# Reading a nanobody interface on a bacterial transporter

The surface this nanobody covers is made mostly of loops, with a few strand residues alongside. It belongs to the target, a bacterial transporter, and mixes stretches rich in glycine and proline with several charged side chains.

Target sequence: MRPRFRACITAALACAAALAPARGLAGPPYTTDDPEPVPFRHWEVYLATADQWSHADGWGGTCPHLEVNYGAIPGVQLHLVAPLAWARPPGGPGRAGPGDTELGAKWRFLDEGTRRPQVGVFPLVELPTGDDRRGLGAGRAQVFLPVWVQKSLGAWTTYGGGGYWLSPGAGNRNWWLVGWQAQRRVADGVALGAEVFHSSAREIGGRGDTRFDVGAVLDLGALHHVLVSAGRALGSRAAQAYLAYQLTFGPGGGPEERAASGAPR

Starting nanobody (VHH) sequence: QVQLQESGGGLVQPGGSLRLSCAASGSIFKNALMGWYRQPPGKQREWVATISYDGKTEYADSVKGRFAISRDNAKNTVYLQMNDLKPEDTAVYYCNALKNGKSSWGQGTQVTVSS

Modelled complex:
Amino acid sequence: MRPRFRACITAALACAAALAPARGLAGPPYTTDDPEPVPFRHWEVYLATADQWSHADGWGGTCPHLEVNYGAIPGVQLHLVAPLAWARPPGGPGRAGPGDTELGAKWRFLDEGTRRPQVGVFPLVELPTGDDRRGLGAGRAQVFLPVWVQKSLGAWTTYGGGGYWLSPGAGNRNWWLVGWQAQRRVADGVALGAEVFHSSAREIGGRGDTRFDVGAVLDLGALHHVLVSAGRALGSRAAQAYLAYQLTFGPGGGPEERAASGAPR
Amino acid sequence: QVQLQESGGGLVQPGGSLRLSCAASGSIFKNALMGWYRQPPGKQREWVATISYDGKTEYADSVKGRFAISRDNAKNTVYLQMNDLKPEDTAVYYCNALKNGKSSWGQGTQVTVSS
Repeated sequence: MRPRFRACITAALACAAALAPARGLAGPPYTTDDPEPVPFRHWEVYLATADQWSHADGWGGTCPHLEVNYGAIPGVQLHLVAPLAWARPPGGPGRAGPGDTELGAKWRFLDEGTRRPQVGVFPLVELPTGDDRRGLGAGRAQVFLPVWVQKSLGAWTTYGGGGYWLSPGAGNRNWWLVGWQAQRRVADGVALGAEVFHSSAREIGGRGDTRFDVGAVLDLGALHHVLVSAGRALGSRAAQAYLAYQLTFGPGGGPEERAASGAPR
Repeated sequence: QVQLQESGGGLVQPGGSLRLSCAASGSIFKNALMGWYRQPPGKQREWVATISYDGKTEYADSVKGRFAISRDNAKNTVYLQMNDLKPEDTAVYYCNALKNGKSSWGQGTQVTVSS
């Protein structure tokens, strides 16, 4: 095994499992996302590994997985993911190269009130910038159109929703993603959570896929965060994991919304 | 249901030749990295060859110079020409399509090299 590929495998083995390609479904460490944008003129930057395994497909994922979010106007977040993708089919050589760049904008159009949840949309596009000759990209633009809902209740936060992927290309189907997540602040700077999510068949002749994750968000002060999740499929031999370092910053020397009642995104 | 279908396997003498074919649905074949893998008796599946949609090929060291992969995009078919076959080439041969990090597999075709 080549030294560079051994280093990637070693890093992947440090994570328990991997998530589906294009973890550009923003919502780290979970696949289910939320409507809450980054505050105006603030930044979120993630450096992550998102990894997956299945009996059918072998190993794959994105490492490094760079994600950048910016509060461009009040209630609106701009979003970019730049991944280095990798894949190793069962018994095959490992391959690594650029994955598809993801761009998006999150818009919260209903703010949370005492009884009212917050609600937003988060259209995303995955651009065909990946190395599709080596099987690491889709070869065509893909578009995701979701609606997300969130409510906080004391130490608990819960969110979910779903959307529709427009997935052009030979062999592809347009597909639904739906999911629900709940989390609880269990100690100062520590939130634990879990999600269940379902994807409809993504390919002609394929199957839907239901998965769960458990995870944690660890705040190491106001600016630094560690995000982790791991889980598996309910109807197949597949598993996923995510590990990220997140940096948050903005005007006034730090994030304004690091309140004790909620974990960051 | 069946998206990749292999054919052309059989029994052959050492030194002989076989040509495997894999017919794919047009929905899978286009823009996929196509390949051949094999599983020898009692062993793990191993990679044999791949060909990108623009025709670039790669081979495992054990088959270089003896095997040739090709594709006919008009027919949605990938081929494996196997020459100078040896008993160690005995295996079930599988067609694979890799697209956006996900594999699709055929059912396999048996190749047996024996005197």

Nothing here is measured: structures and effects on binding are all computed predictions. Numbering is sequential along each chain and follows no antibody scheme.

The binder's three recognition loops all take part. CDR1 and CDR2 meet target Arg95 and the stretch from Asp132 to Arg134, while CDR3 runs along target Gly135 to Ala138 and reaches Asp57. Each candidate makes one replacement in the baseline, the best design so far, and is compared with it.

## The target's arginines and Asp57 loop

What happens with Leu33→Trp, which puts a large aromatic side chain in CDR1?

Result: The replacement is predicted to diminish binding sharply, and Leu33 stays. The leucine rests against target Arg95 and Arg134, whose long side chains offer a hydrocarbon surface as well as a charge. The tryptophan candidate cannot be placed reliably on the target, so crowding is a plausible cause but only an inference.

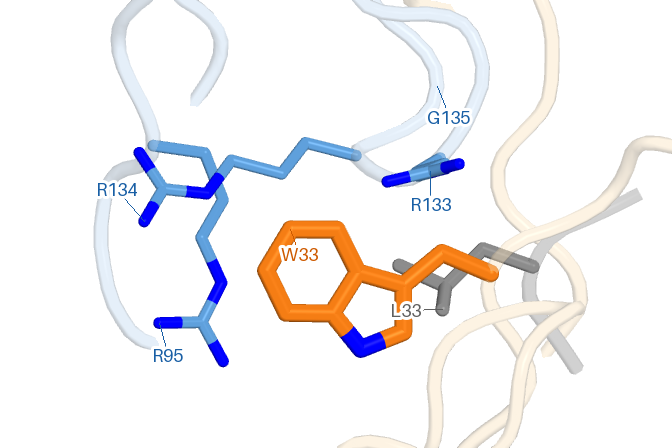
Leu33→Trp, with the old side chain in gray, the new one in orange, and target Arg95, Arg133, Arg134 and Gly135 in blue. The close-ups each come from a single predicted structure, whose polar contacts are dashed; the text counts only contacts that most of the models share.

How does Ser103→Val fare, trading a hydroxyl in CDR3 for a small hydrophobic branch?

Result: This candidate is a better predicted binder and becomes the baseline. Valine keeps the serine's backbone hydrogen bond to target Asp57 and also packs against that residue. Elsewhere, binder Lys102 gains a salt bridge to the same aspartate, and binder Lys30 meets target Ala170. Valine favors an extended backbone, so it may help to position its neighbors.

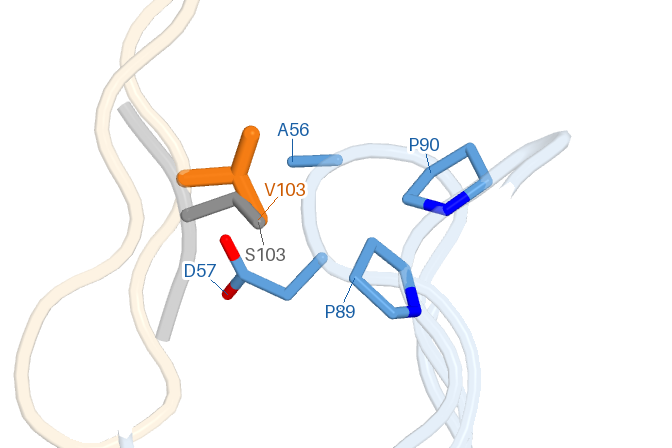
Ser103→Val beside target Ala56, Asp57, Pro89 and Pro90.

Next door in CDR3, what does Lys102→His do?

Result: It is predicted to diminish binding, so the lysine remains. Lys102 forms a salt bridge with target Asp57 and lies against target Glu203. Histidine hydrogen-bonds to both but gives up the salt bridge. Being mostly uncharged at neutral pH, it probably suits this acidic spot less well.

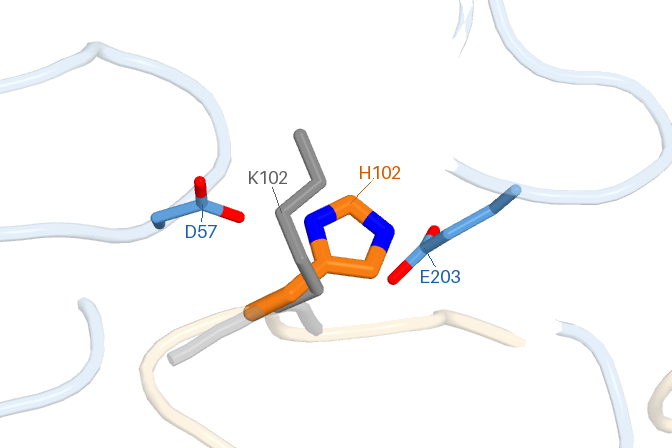
Lys102→His with target Asp57 and Glu203.

## Along target Asp132 to Leu136

What follows from Asn31→Leu, which makes a polar CDR1 position hydrophobic?

Result: The candidate is a poorer predicted binder and is set aside. Either side chain only grazes target Asp132, and binder Val103 even gains a contact with target Pro89. The contacts do not explain the decline.

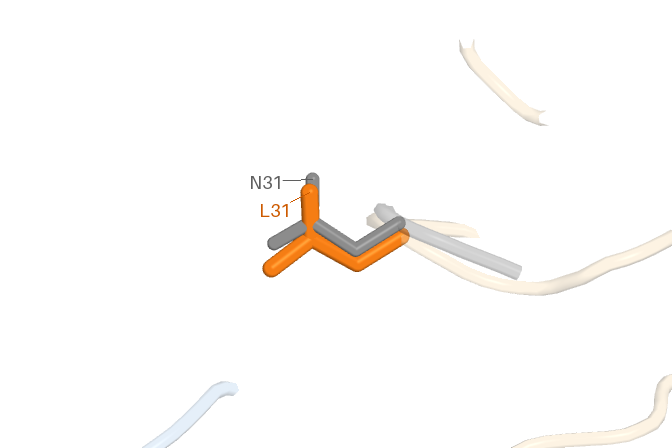
Asn31→Leu, with no target residue near enough to be drawn.

In CDR2, how does Asp54→Tyr, an aromatic ring in place of an acid, affect the design?

Result: A far poorer predicted binder emerges, and the baseline stands. Asp54 forms a salt bridge with target Arg133, whereas the tyrosine candidate yields no dependable model of the complex. The missing negative charge is a likely cause.

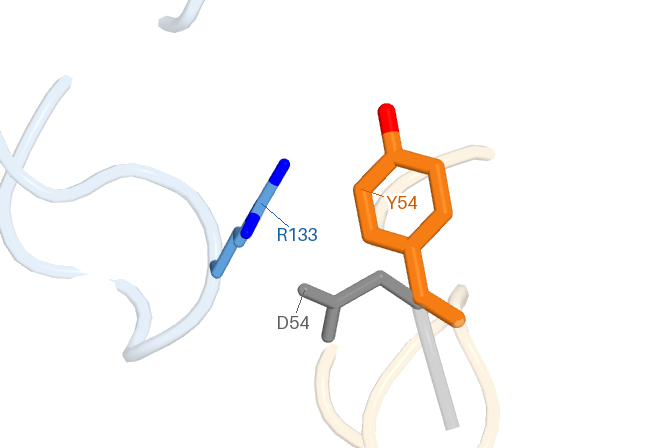
Asp54→Tyr next to target Arg133.

What about Leu98→Met, which gives CDR3 a longer, unbranched hydrophobic side chain?

Result: Methionine is predicted to boost binding and is carried forward with Val103. In the previous baseline, Leu98 only brushes target Pro89, Arg134 and Gly135, while Met98 settles against Pro89 and Gly135. Its reach and flexibility seem to fill a space that leucine occupies loosely.

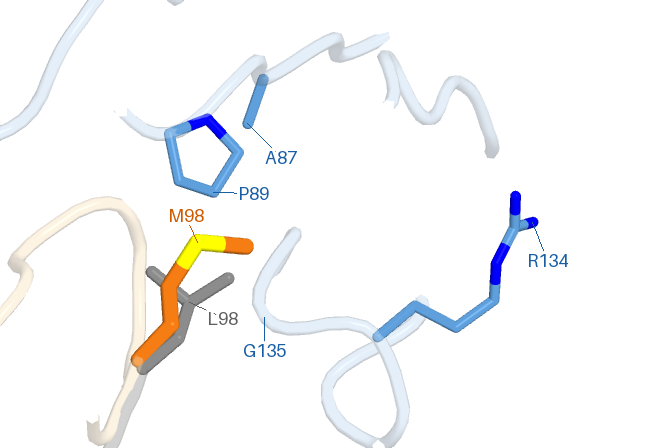
Leu98→Met among target Ala87, Pro89, Arg134 and Gly135.

Back in CDR2, what comes of Asp54→Phe, a ring without tyrosine's hydroxyl?

Result: This replacement is predicted to diminish binding greatly, and Asp54 is kept. The aspartate both lies against target Arg133 and pairs with its charge; with phenylalanine, the binder's placement is uncertain. Since both rings fare badly, tyrosine's hydroxyl is unlikely to be the problem.

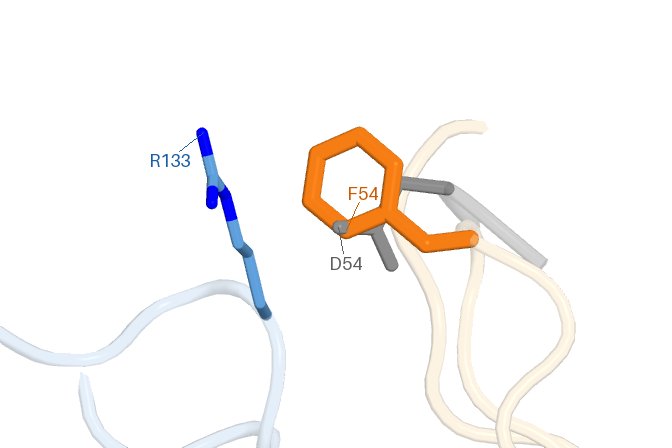
Asp54→Phe next to target Arg133.

How does CDR3 respond to Met98→Trp, a further increase in size?

Result: The candidate is a much poorer predicted binder, so Met98 stays. Methionine fits against target Pro89 and Gly135, but no trustworthy bound arrangement emerges for tryptophan. Taken with leucine, this suggests a space that suits a slender, flexible chain better than a branch or a broad, rigid ring.

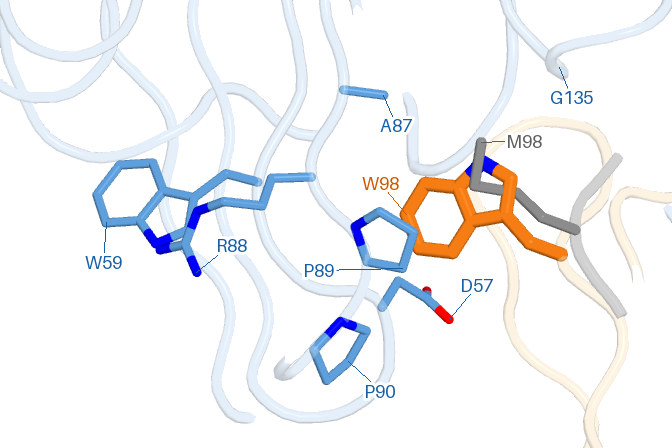
Met98→Trp with target residues including Trp59, Ala87, Pro89 and Gly135.

What is the effect of Gly101→Leu, which adds a side chain in the middle of CDR3?

Result: It is predicted to boost binding, and Leu101 joins Met98 and Val103 in the baseline. The hydrogen bond between this position's backbone and that of target Gly135 survives, and the new side chain meets target Leu136. Binder Val103 also gains contact with target Pro89. Covering more hydrophobic surface while preserving the backbone pairing probably accounts for the gain.

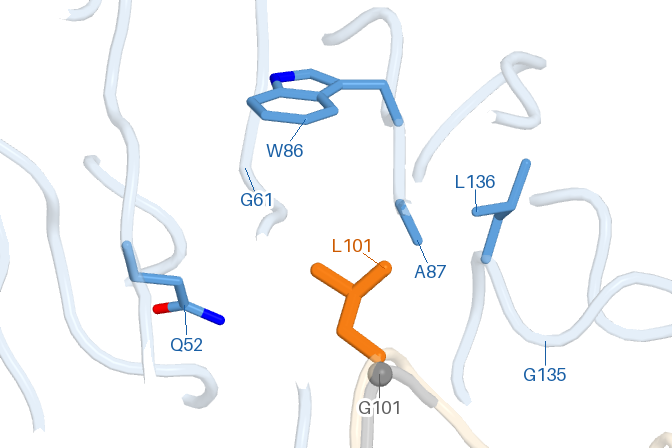
Gly101→Leu with target Gln52, Gly61, Trp86, Ala87, Gly135 and Leu136.

## The CDR1 and CDR2 side

What does Ser27→Gly, removing a small side chain early in CDR1, mean for the design?

Result: Predicted binding is essentially unchanged, and the baseline keeps Ser27. Serine and glycine alike only skim target Ala170 and Gly171, so there appears to be little to lose here.

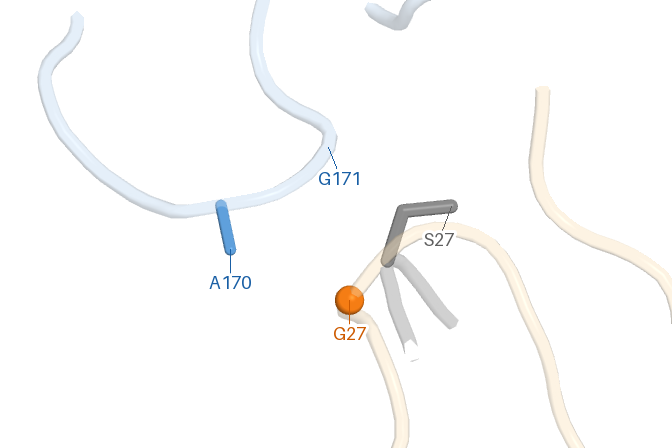
Ser27→Gly near target Ala170 and Gly171.

Further along CDR1, what happens when Leu33→Ala shortens the side chain to a methyl group?

Result: Alanine makes a far poorer predicted binder and is not kept. It still touches target Arg134 but no longer reaches target Arg95, which also loses its salt bridge with binder Glu58. Leucine may hold that arginine in position for its partner. With both tryptophan and alanine faring badly, an intermediate size seems to fit best.

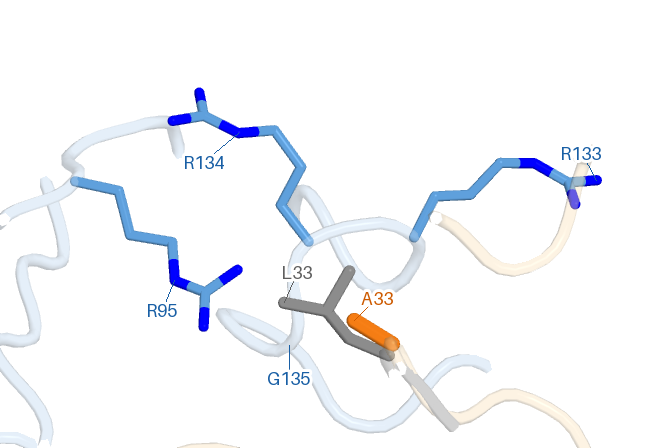
Leu33→Ala with target Arg95, Arg133, Arg134 and Gly135.

How does Ser27→Glu, a negative charge in CDR1, compare with the baseline?

Result: The two are about level in predicted binding, and serine again stays. Glutamate turns a glancing touch into packing against target Gly171, to no clear benefit. The similar showing of serine, glycine and glutamate points to a tolerant position.

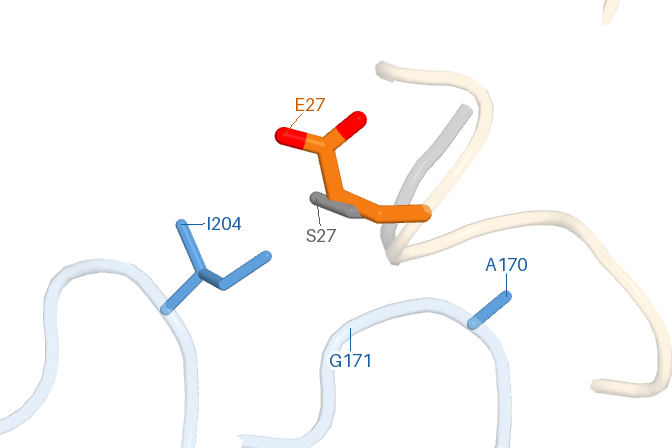
Ser27→Glu near target Ala170, Gly171 and Ile204.

What does Asp54→Tyr do in CDR2 now that the baseline carries Met98 and Leu101?

Result: Once more it is predicted to diminish binding severely, and aspartate remains. This time the contacts can be read: tyrosine lies against target Arg133, as aspartate does, but makes no salt bridge. That supports the inference that this arginine needs an opposite charge and that packing alone is not enough.

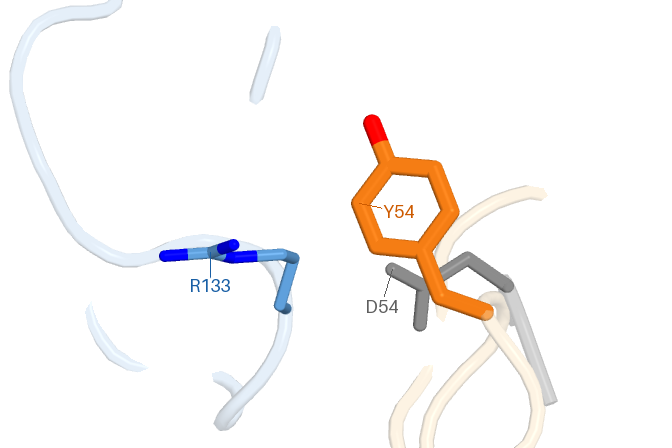
Asp54→Tyr in the current baseline, beside target Arg133.

## The CDR3 side

What comes of Val103→Leu, which adds one carbon and moves the branch away from the backbone?

Result: Leucine gives a much poorer predicted binder, so Val103 is retained. The backbone hydrogen bond and packing with target Asp57 persist, but contact with target Pro89 disappears. Binder Trp105 also loses both its hydrogen bond to the backbone of target Ala56 and its contact with target Pro90. The longer side chain may push this stretch of the binder out of place.

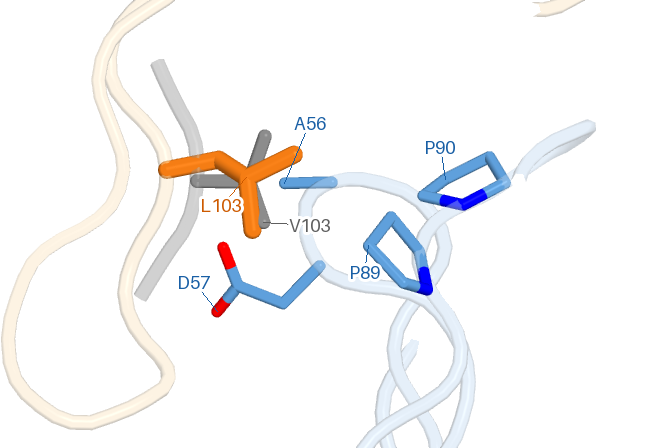
Val103→Leu beside target Ala56, Asp57, Pro89 and Pro90.

How does Asn100→Tyr play out, exchanging a small amide for an aromatic ring?

Result: The exchange is predicted to diminish binding and is dropped. Tyrosine preserves asparagine's backbone pairing with target Gly135 and its packing against Gly137 and Ala138, and adds a hydrogen bond to target Glu126. However, binder Lys102 loses its salt bridge with target Asp57, which may contribute to the decline.

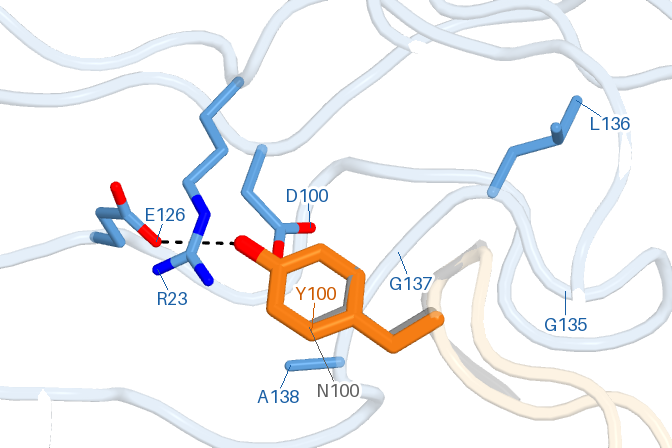
Asn100→Tyr with target residues including Glu126, Gly135, Gly137 and Ala138.

What about Leu101→Met, one hydrophobic side chain for another?

Result: Predicted binding holds roughly steady, and the baseline keeps Leu101. Methionine maintains the backbone bond to target Gly135 and the contact with Leu136, and also reaches target Gly60 and Gly61. Meanwhile the salt bridge between binder Lys102 and target Asp57 is lost, so gain and loss may cancel.

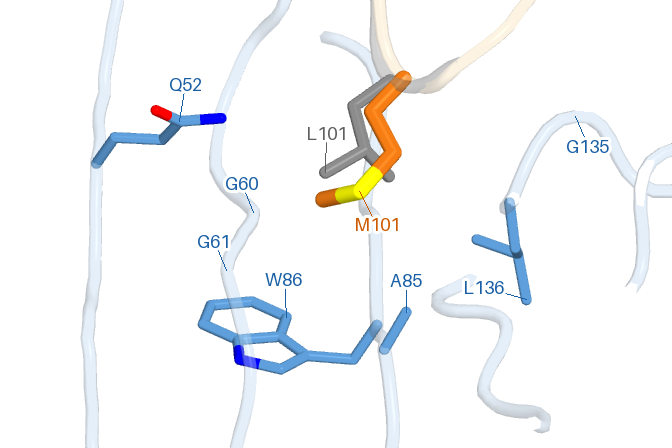
Leu101→Met with target residues including Gly60, Gly61, Gly135 and Leu136.

Where does Asn100→Met lead, with a flexible nonpolar chain in place of the amide?

Result: This candidate is a far poorer predicted binder, and Asn100 stays. Both residues pair with the backbone of target Gly135 and rest against Gly137 and Ala138, so the contacts leave this large drop unexplained.

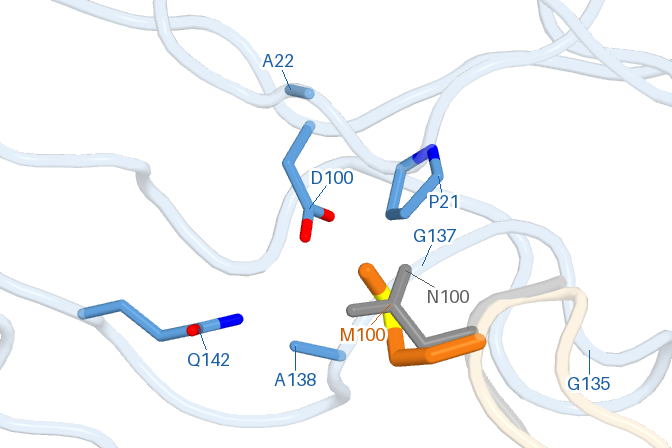
Asn100→Met with target residues including Gly135, Gly137, Ala138 and Gln142.

## The whole interface

The best design overall carries Leu98→Met/Gly101→Leu/Ser103→Val, all in CDR3. It is a far better predicted binder than the starting nanobody, and its interface is modelled with confidence.

Final sequence: QVQLQESGGGLVQPGGSLRLSCAASGSIFKNALMGWYRQPPGKQREWVATISYDGKTEYADSVKGRFAISRDNAKNTVYLQMNDLKPEDTAVYYCNAMKNLKVSWGQGTQVTVSS

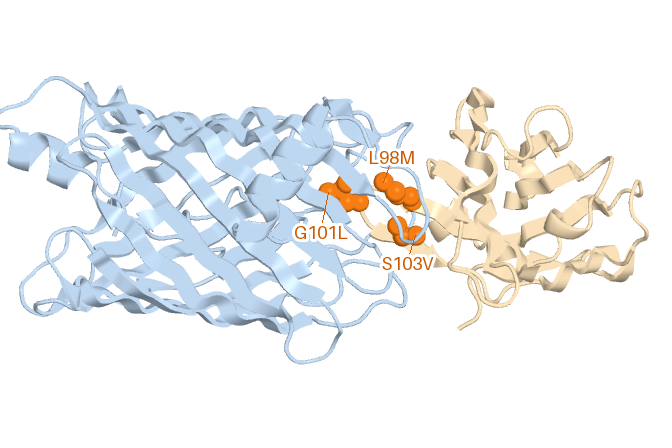
The final complex, with the target in pale blue, the binder in pale orange, and the side chains from Leu98→Met/Gly101→Leu/Ser103→Val as orange spheres.

What does this target want from a binder? The predictions favor opposite charges for its charged side chains: binder Asp54 for target Arg133, binder Lys102 for target Asp57 and, on less direct evidence, binder Glu58 for target Arg95. They also favor a medium-sized hydrophobic residue, binder Leu33, against target Arg95 and Arg134.

In CDR3, they favor backbone pairing with target Gly135, surrounded by carefully sized side chains: flexible methionine at 98, asparagine at 100, leucine or methionine at 101 against target Leu136, and compact valine at 103 against target Asp57 and Pro89. The binder's framework residues Tyr37, Trp47 and Trp105 cover target Pro90 to Pro93, and binder Tyr53 hydrogen-bonds to target Asp132, although no candidate tests those positions. Binder position 27 accepts each residue tried.

The predictions argue against tryptophan at binder positions 33 and 98, alanine at 33, uncharged rings at 54, leucine at 31 or 103, histidine at 102, and tyrosine or methionine at 100. On this surface, added packing is favored when it leaves the neighboring salt bridges and backbone hydrogen bonds intact.